# Designing a minibinder for the tail of a phage connector protein

A phenylalanine hangs at the very end of our target, a phage head-tail connector protein from Clostridiaceae. Its ring closes a short loop that also offers a leucine, an arginine and some open backbone, and our 92-residue minibinder sits against that loop.

Target sequence, possibly a single domain: MELKELIKLELKHLNIEASDEIIELELEKAKIDICTYCNILEVPLGLKNTLVNITLGYINSKINGSDDENLKSIQEGDTTLTFNSKESTSKEVVFNNNIKVLNKFRTLSF

Starting binder: SDDWVVRARTLDKNAIIIEHKGHTFILRLEKADPPTYSLTDLDGNPARFAEGVEVEPVKGALILRNYKTGREMIFVFDKDGNVVDARIELIQ

Predicted complex (target, then binder):
């Protein structure tokens, strides 16, 4: 089962529209970030779920991260609703939300 | 790159702090007989030796040998158990 196909299925479940090119780009970014943080050459099997989670968060951050959700924070007329409009989560926050599991894979490599 | 650079300092009588390529670890002796070691980050989270690394205590030193790369890390201790040298060399 290809990770890209798994990510597509999860995006569909989440109602996020992303092109194949964006999915592939953010997947590679997530792999690089994990491998750099853990000091490893490739993402091990034990981090595959973490890789999927970070990739989905990166895609969401890119697609929903700025101008297309500004209207979520608008007050609705004279009714003051404190909608916590979804703040777009930065890639740093997405990555850092997974640090506890990533720490288990940090490697002394030489 | 800094593949050949390592720094170490004593944390306590059973542990040293290792800095290599911007990563920091605590290497701790957990049992003396037979010797067993653990590796953690500074926060105590489990960490790993790279595949192919073997740990060998010898008199006055601790040697981490990476048989996949052919390199070893050597930590030298003084009489008080303080690390006084740390280096990376080819296995010979």
């Amino acid at each position: 089962m290809e990770l890209k196909e798994l990510i597509k299925l999860e995006l569909k479940h989440l109602n996020i529209e992303a092109s194949d090119e964006i999915i592939e780009l953010e997947l590679e970014k997530a792999k690089i970030d994990i491998c750099t943080y853990c000091n490893i050459l490739e993402v091990p099997l034990g981090l595959k779920n973490t890789l999927v989670n970070i990739t989905l968060g990166y895609i969401n951050s890119k697609i929903n991260g700025s101008d297309d959700e500004n209207l979520k924070s608008i007050q609705e007329g004279d009714t003051t609703l404190t909608f916590n409009s979804k703040e777009s989560t930065s890639k740093e926050v997405v990555f850092n939300n997974n640090i506890k599991v990533l720490n288990k894979f940090r490697t002394l490599s030489f | 790159s800094d593949d050949w650079v390592v720094r170490a300092r004593t944390l306590d009588k059973n542990a040293i702090i290792i800095e290599h390529k911007g990563h920091t670890f605590i290497l701790r002796l957990e049992k003396a007989d037979p010797p067993t070691y653990s590796l953690t980050d500074l926060d105590g989270n489990p960490a790993r030796f790279a595949e192919g690394v073997e740990v060998e205590p010898v008199k006055g030193a601790l040697i981490l040998r990476n048989y996949k790369t052919g390199r070893e890390m050597i930590f030298v201790f003084d009489k008080d158990g303080n690390v006084v040298d740390a280096r990376i060399e080819l296995i010979q």

Every structure and binding outcome here comes from computation, not measurement.

At the start, the binder surrounds target L108 and F110 with mostly nonpolar side chains from its strands. A binder loop runs alongside the tail, where R48 and A50 pair with the target's backbone. Each design makes replacements in the current lead, initially this starting binder, and is compared with it.

## A47L and V53T

Consider A47L with V53T, a pair predicted to leave binding about the same. In the binder's loop, alanine 47 only grazes target R106, whereas leucine rests against it. On strand 5, threonine keeps the valine's contact with target F110, plausibly because the two are so alike in shape. Binder K21 and R48 also pick up contacts, but the lead stays as it is.

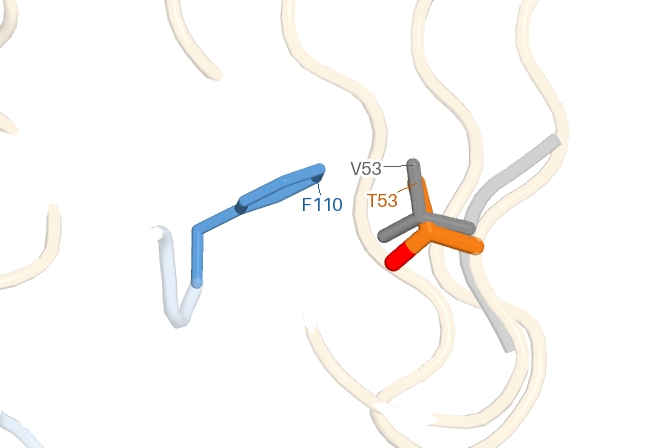
V53T beside target F110, with the old side chain in gray, the new one in orange and the target in blue. These views use one predicted model apiece and draw its polar contacts as dashes; only those that persist from model to model count as bonds in the text.

## T24A and F49L

With T24A and F49L applied, binding is presumably maintained. Binder position 24, on strand 3, has no lasting target contact either way. Loop residue 49 meets target L108 as phenylalanine or leucine, which suggests that a nonpolar surface is enough there. Neither replacement is kept.

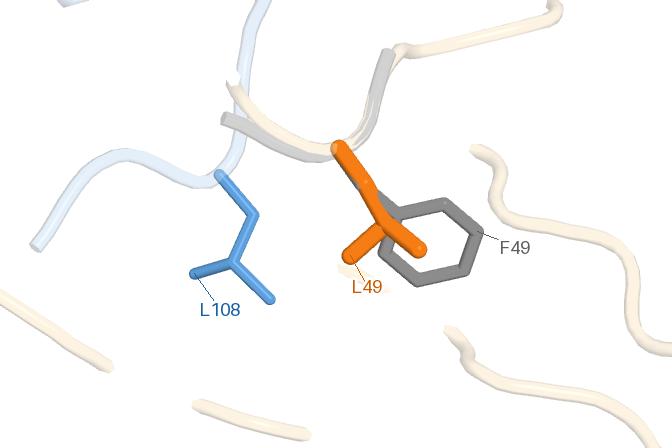
F49L next to target L108.

## F25V

The F25V variant shows much poorer predicted binding. The binder's F25, on strand 3, lies against target T107 and L108, and with valine the complex cannot be modelled reliably. The shorter side chain probably leaves a gap where the ring was. F25 stays.

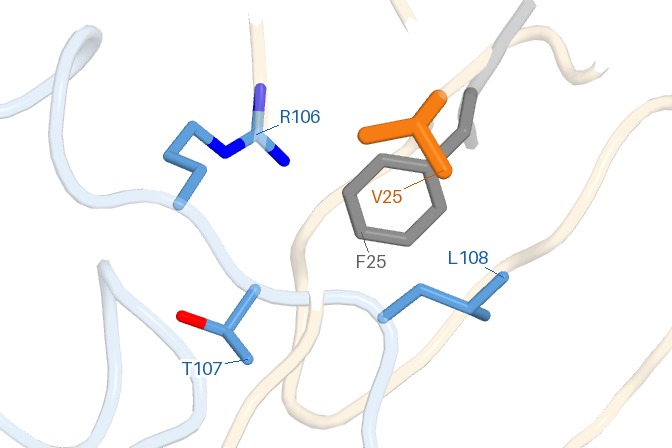
F25V near target R106, T107 and L108, with the variant overlaid on the lead's pose.

## L39I and A50S

Consider L39I with A50S, which is expected to make little difference to binding. Isoleucine on strand 4 takes over the leucine's contact with target L108. Serine in the loop loses the alanine's contact with target S109 but keeps its hydrogen bonding to L108, which runs backbone to backbone and needs no particular side chain. The lead is unchanged.

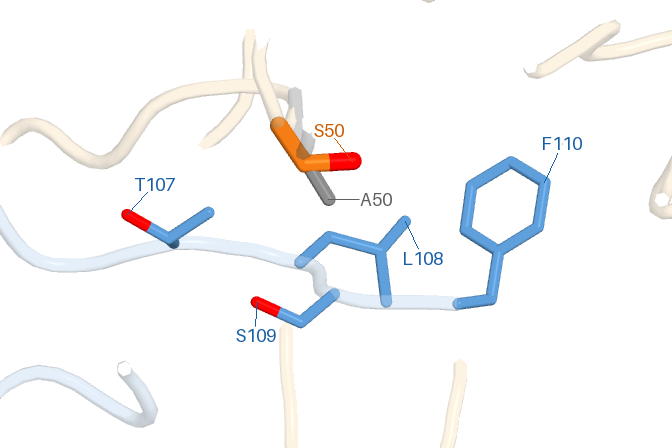
A50S alongside target T107, L108, S109 and F110.

## L39Y and L64E

With L39Y and L64E applied, predicted binding is sharply reduced, and no trustworthy arrangement of the complex emerges. In the lead, binder L39 touches target L108, while L64 on strand 6 touches F110. Tyrosine may crowd the first spot, and glutamate would bring a charge against a nonpolar ring. Either could be responsible, and both are dropped.

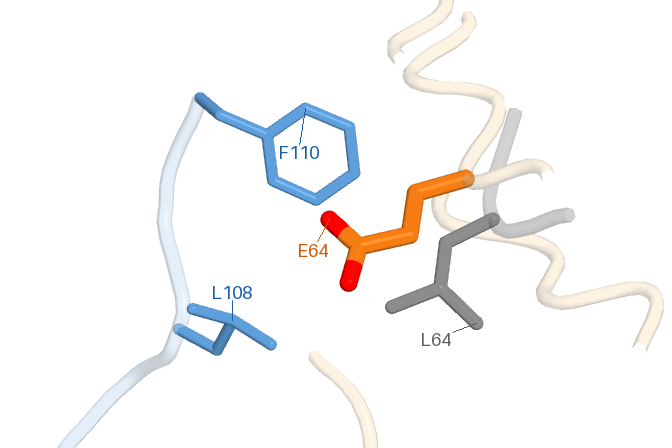
L64E near target L108 and F110, with the variant superimposed on the lead's pose.

## L39Y and P46M

The variant with L39Y and P46M shows poorer predicted binding. Binder P46 is a loop residue that only brushes target N103 and K104, and L39 is a direct partner of L108. Again the binder's placement is uncertain. Tyrosine 39 is common to this design and the previous one, so its bulk is a reasonable suspect, though it never appears alone. The lead stands.

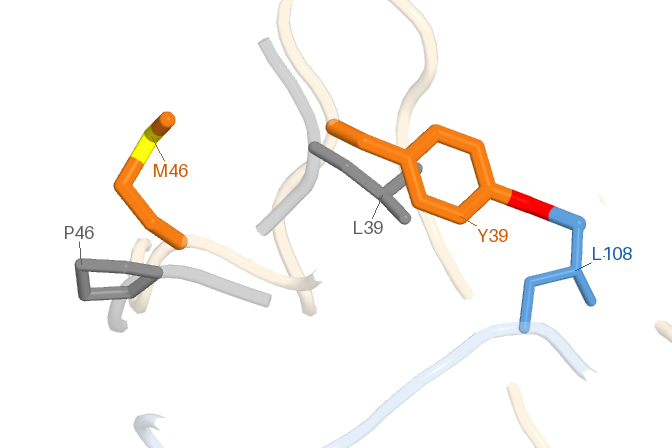
L39Y and P46M, shown with target L108.

## A47Y and V53I

Consider A47Y with V53I, which is predicted to improve binding. Where alanine hardly reached target R106, tyrosine hydrogen-bonds to it and lies against both R106 and T107. An aromatic ring with a hydroxyl suits arginine, offering a broad face and a polar partner together. Isoleucine 53 keeps the contact with target F110, while binder F25, R48 and M73 give up some contact.

The tyrosine's change is more visible, but this design cannot divide the credit. It becomes the current lead, carrying both replacements forward.

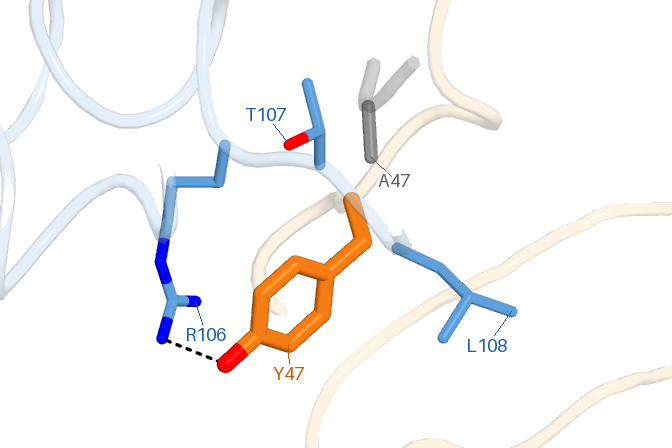
A47Y with target R106, T107 and L108.

## D41N

With D41N applied, binding is presumably reduced. The binder's loop residue D41 forms a salt bridge with target R106, but asparagine scarcely meets the arginine. Since the two side chains are nearly the same size, the missing negative charge is the likely cause. D41 stays.

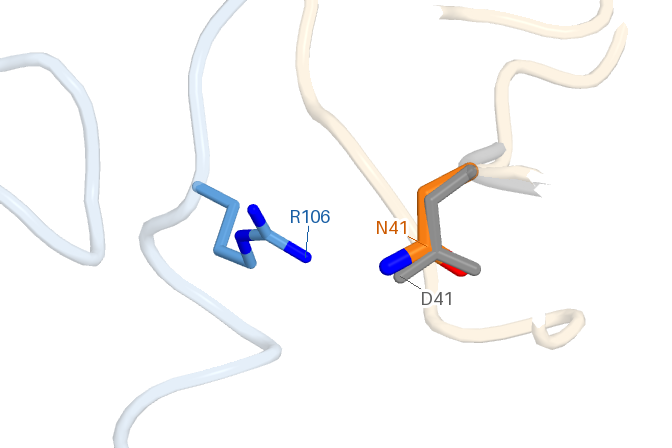
D41N facing target R106.

## R71K

The R71K variant shows essentially unchanged predicted binding. On strand 7, both arginine and lysine lean against target F110, so a long, positively charged side chain of either kind seems to serve. Binder H23 gains a hydrogen bond to the backbone of target T36, with no evident payoff. The lead keeps R71.

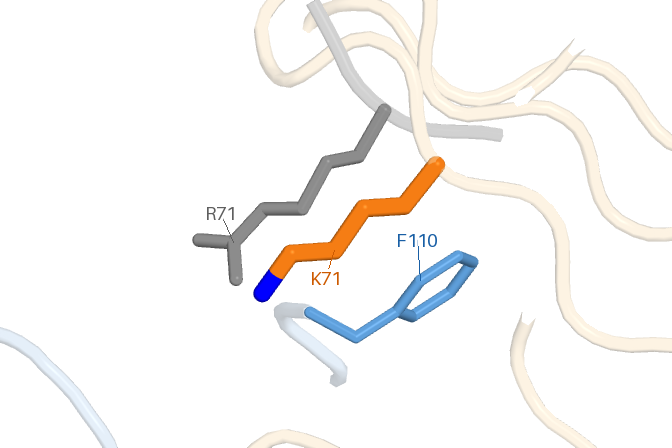
R71K beside target F110.

## Y47Q

Consider Y47Q, which is expected to weaken binding. Glutamine gives up the tyrosine's contacts with target R106 and T107 and instead hydrogen-bonds to the backbone of N103. Binder H20 and F25 regain some contact with the tail, yet this does not compensate. The ring's fit against the arginine appears to matter, and Y47 is retained.

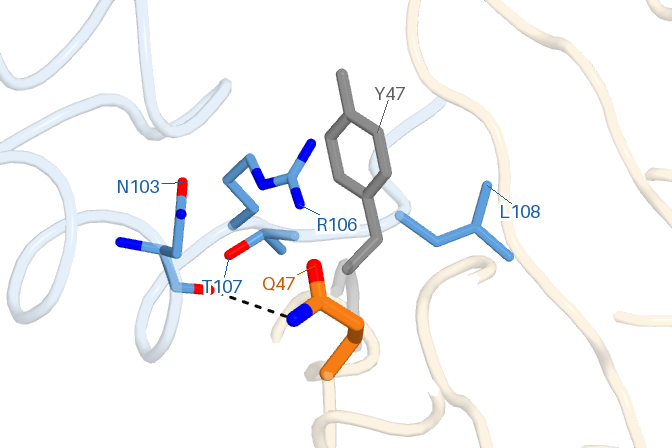
Y47Q among target N103, R106, T107 and L108.

## P46S

With P46S applied, predicted binding is reduced. In the current lead, binder P46 nestles against target N103, and serine makes only glancing contact. Proline also restricts the backbone, so replacing it may loosen the loop that holds Y47. The proline stays.

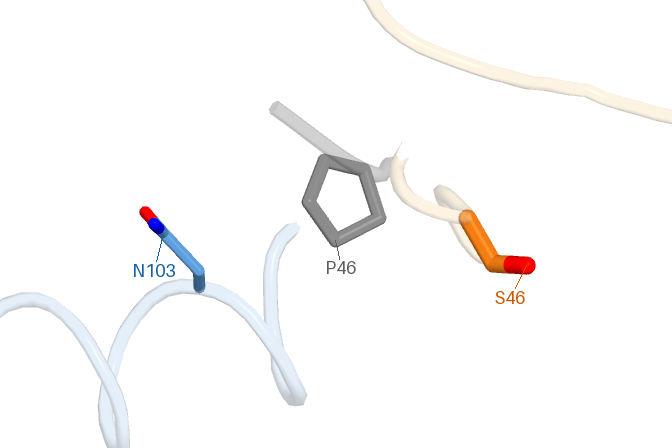
P46S near target N103.

## L39I and N66L

The variant with L39I and N66L shows far poorer predicted binding, with no dependable model of the complex. Binder N66, on strand 6, touches target F110 and hydrogen-bonds to its backbone, a bond that leucine's side chain cannot make. L39I, beside target L108, was tolerated alongside A50S in the earlier lead. That points toward N66L without proving it, and neither is adopted.

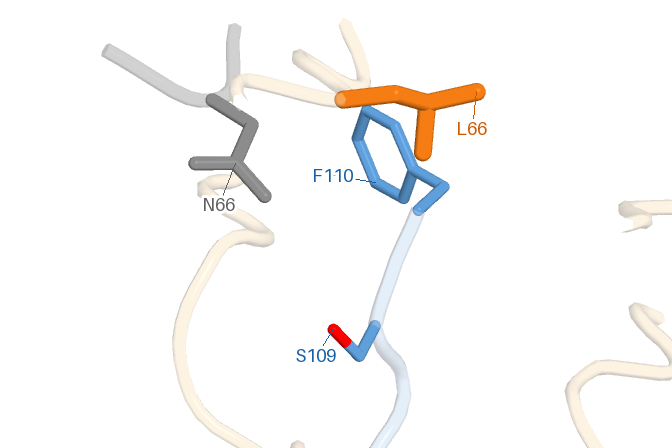
N66L by target S109 and F110, with the variant placed on the lead's pose.

## E51P

Consider E51P, which is predicted to improve binding greatly. Neither glutamate nor proline at this binder loop position makes steady contact with the target, so direct contact cannot explain the result. The gains come earlier in the loop: N45 now hydrogen-bonds to target N103, and the backbones of N45 and P46 hydrogen-bond to R106. Proline may stiffen the loop in a shape that fits the tail. This design becomes the current lead.

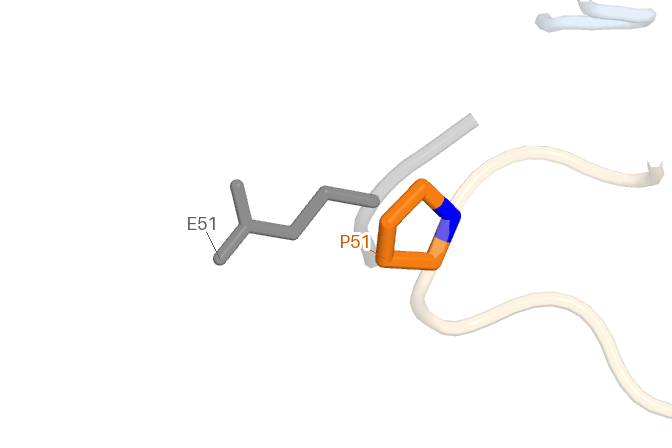
E51P, with no target residue close enough to draw.

## N45K

With N45K applied, binding is presumably much reduced. The binder's N45 sits against target N103, hydrogen-bonds to it, and engages R106 through its backbone. Lysine keeps only a faint contact with R106. It is longer than asparagine and brings a positive charge near the arginine, either of which could displace the loop. N45 stays.

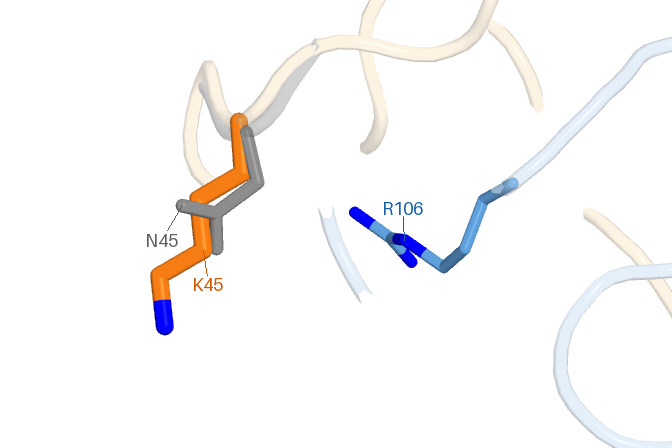
N45K near target R106, with the lead overlaid on the variant's pose.

## D41N and M73L

The variant with D41N and M73L shows much poorer predicted binding. Leucine on strand 7 preserves the methionine's contact with target F110, but asparagine 41 again loses the salt bridge to R106. Binder N45 loses its hydrogen bonds to N103 and R106, and H23 its bond to target N39, though H20 gains one to the backbone of S109.

D41N was unfavorable alone in the previous lead, so it probably contributes here, while the share of M73L is unknown. Neither is kept.

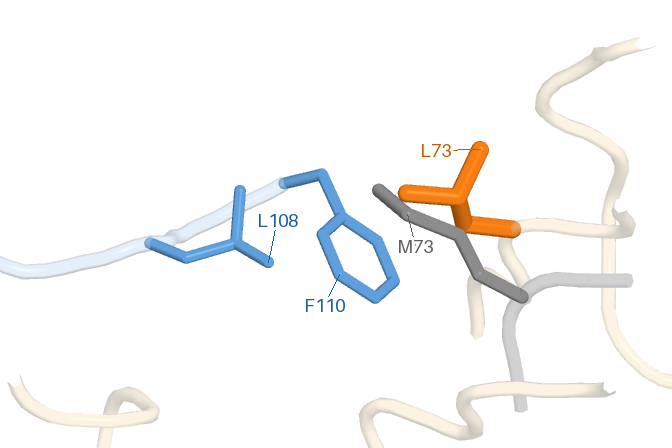
M73L beside target L108 and F110.

## Y47E

Consider Y47E, which is expected to weaken binding severely. A glutamate near target R106 sounds attractive, yet the complex can no longer be modelled with confidence. Like glutamine, it lacks the ring that covers R106 and T107, and its charge may sit poorly near the binder's own D41. Tyrosine remains.

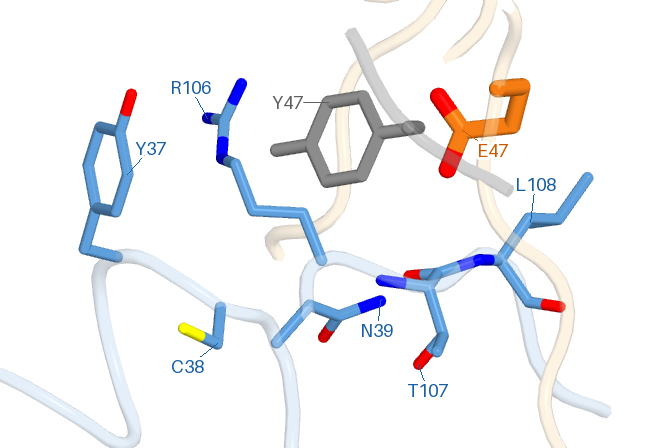
Y47E with target Y37, C38, N39, R106, T107 and L108, with the variant superimposed on the lead's pose.

## The resulting binder

The best design overall carries A47Y, V53I and E51P. Its predicted binding is far better than the starting binder's, and its interface is modelled with confidence.

Final binder: SDDWVVRARTLDKNAIIIEHKGHTFILRLEKADPPTYSLTDLDGNPYRFAPGIEVEPVKGALILRNYKTGREMIFVFDKDGNVVDARIELIQ

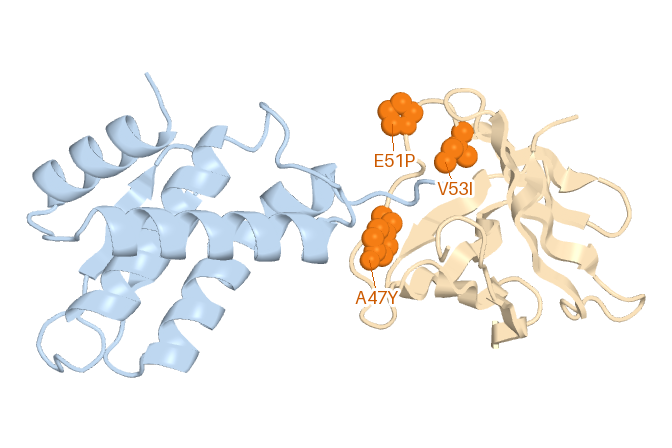
The whole final complex, with the target in pale blue, the binder in pale orange and the side chains that differ from the start as orange spheres.

## What this target wants

The predictions favor a nonpolar cradle for target L108, with a large ring at binder position 25, leucine or isoleucine at 39, and phenylalanine or leucine at 49. Around target F110, they favor keeping I53, L64 and M73, with arginine or lysine at 71, while N66 and T69 hydrogen-bond to the backbone.

For target R106, the preferred partners are a negative charge at binder position 41 and tyrosine at 47. N45 and P46 meet target N103, and R48 and A50 pair with the tail's backbone. Proline at 51 appears to support this loop without itself touching the target.

The predictions argue against shrinking F25, neutralizing D41, putting lysine at 45 or serine at 46, and trading Y47 for glutamine or glutamate. Tyrosine at 39, glutamate at 64 and leucine at 66 also look risky, although each was seen only alongside another replacement.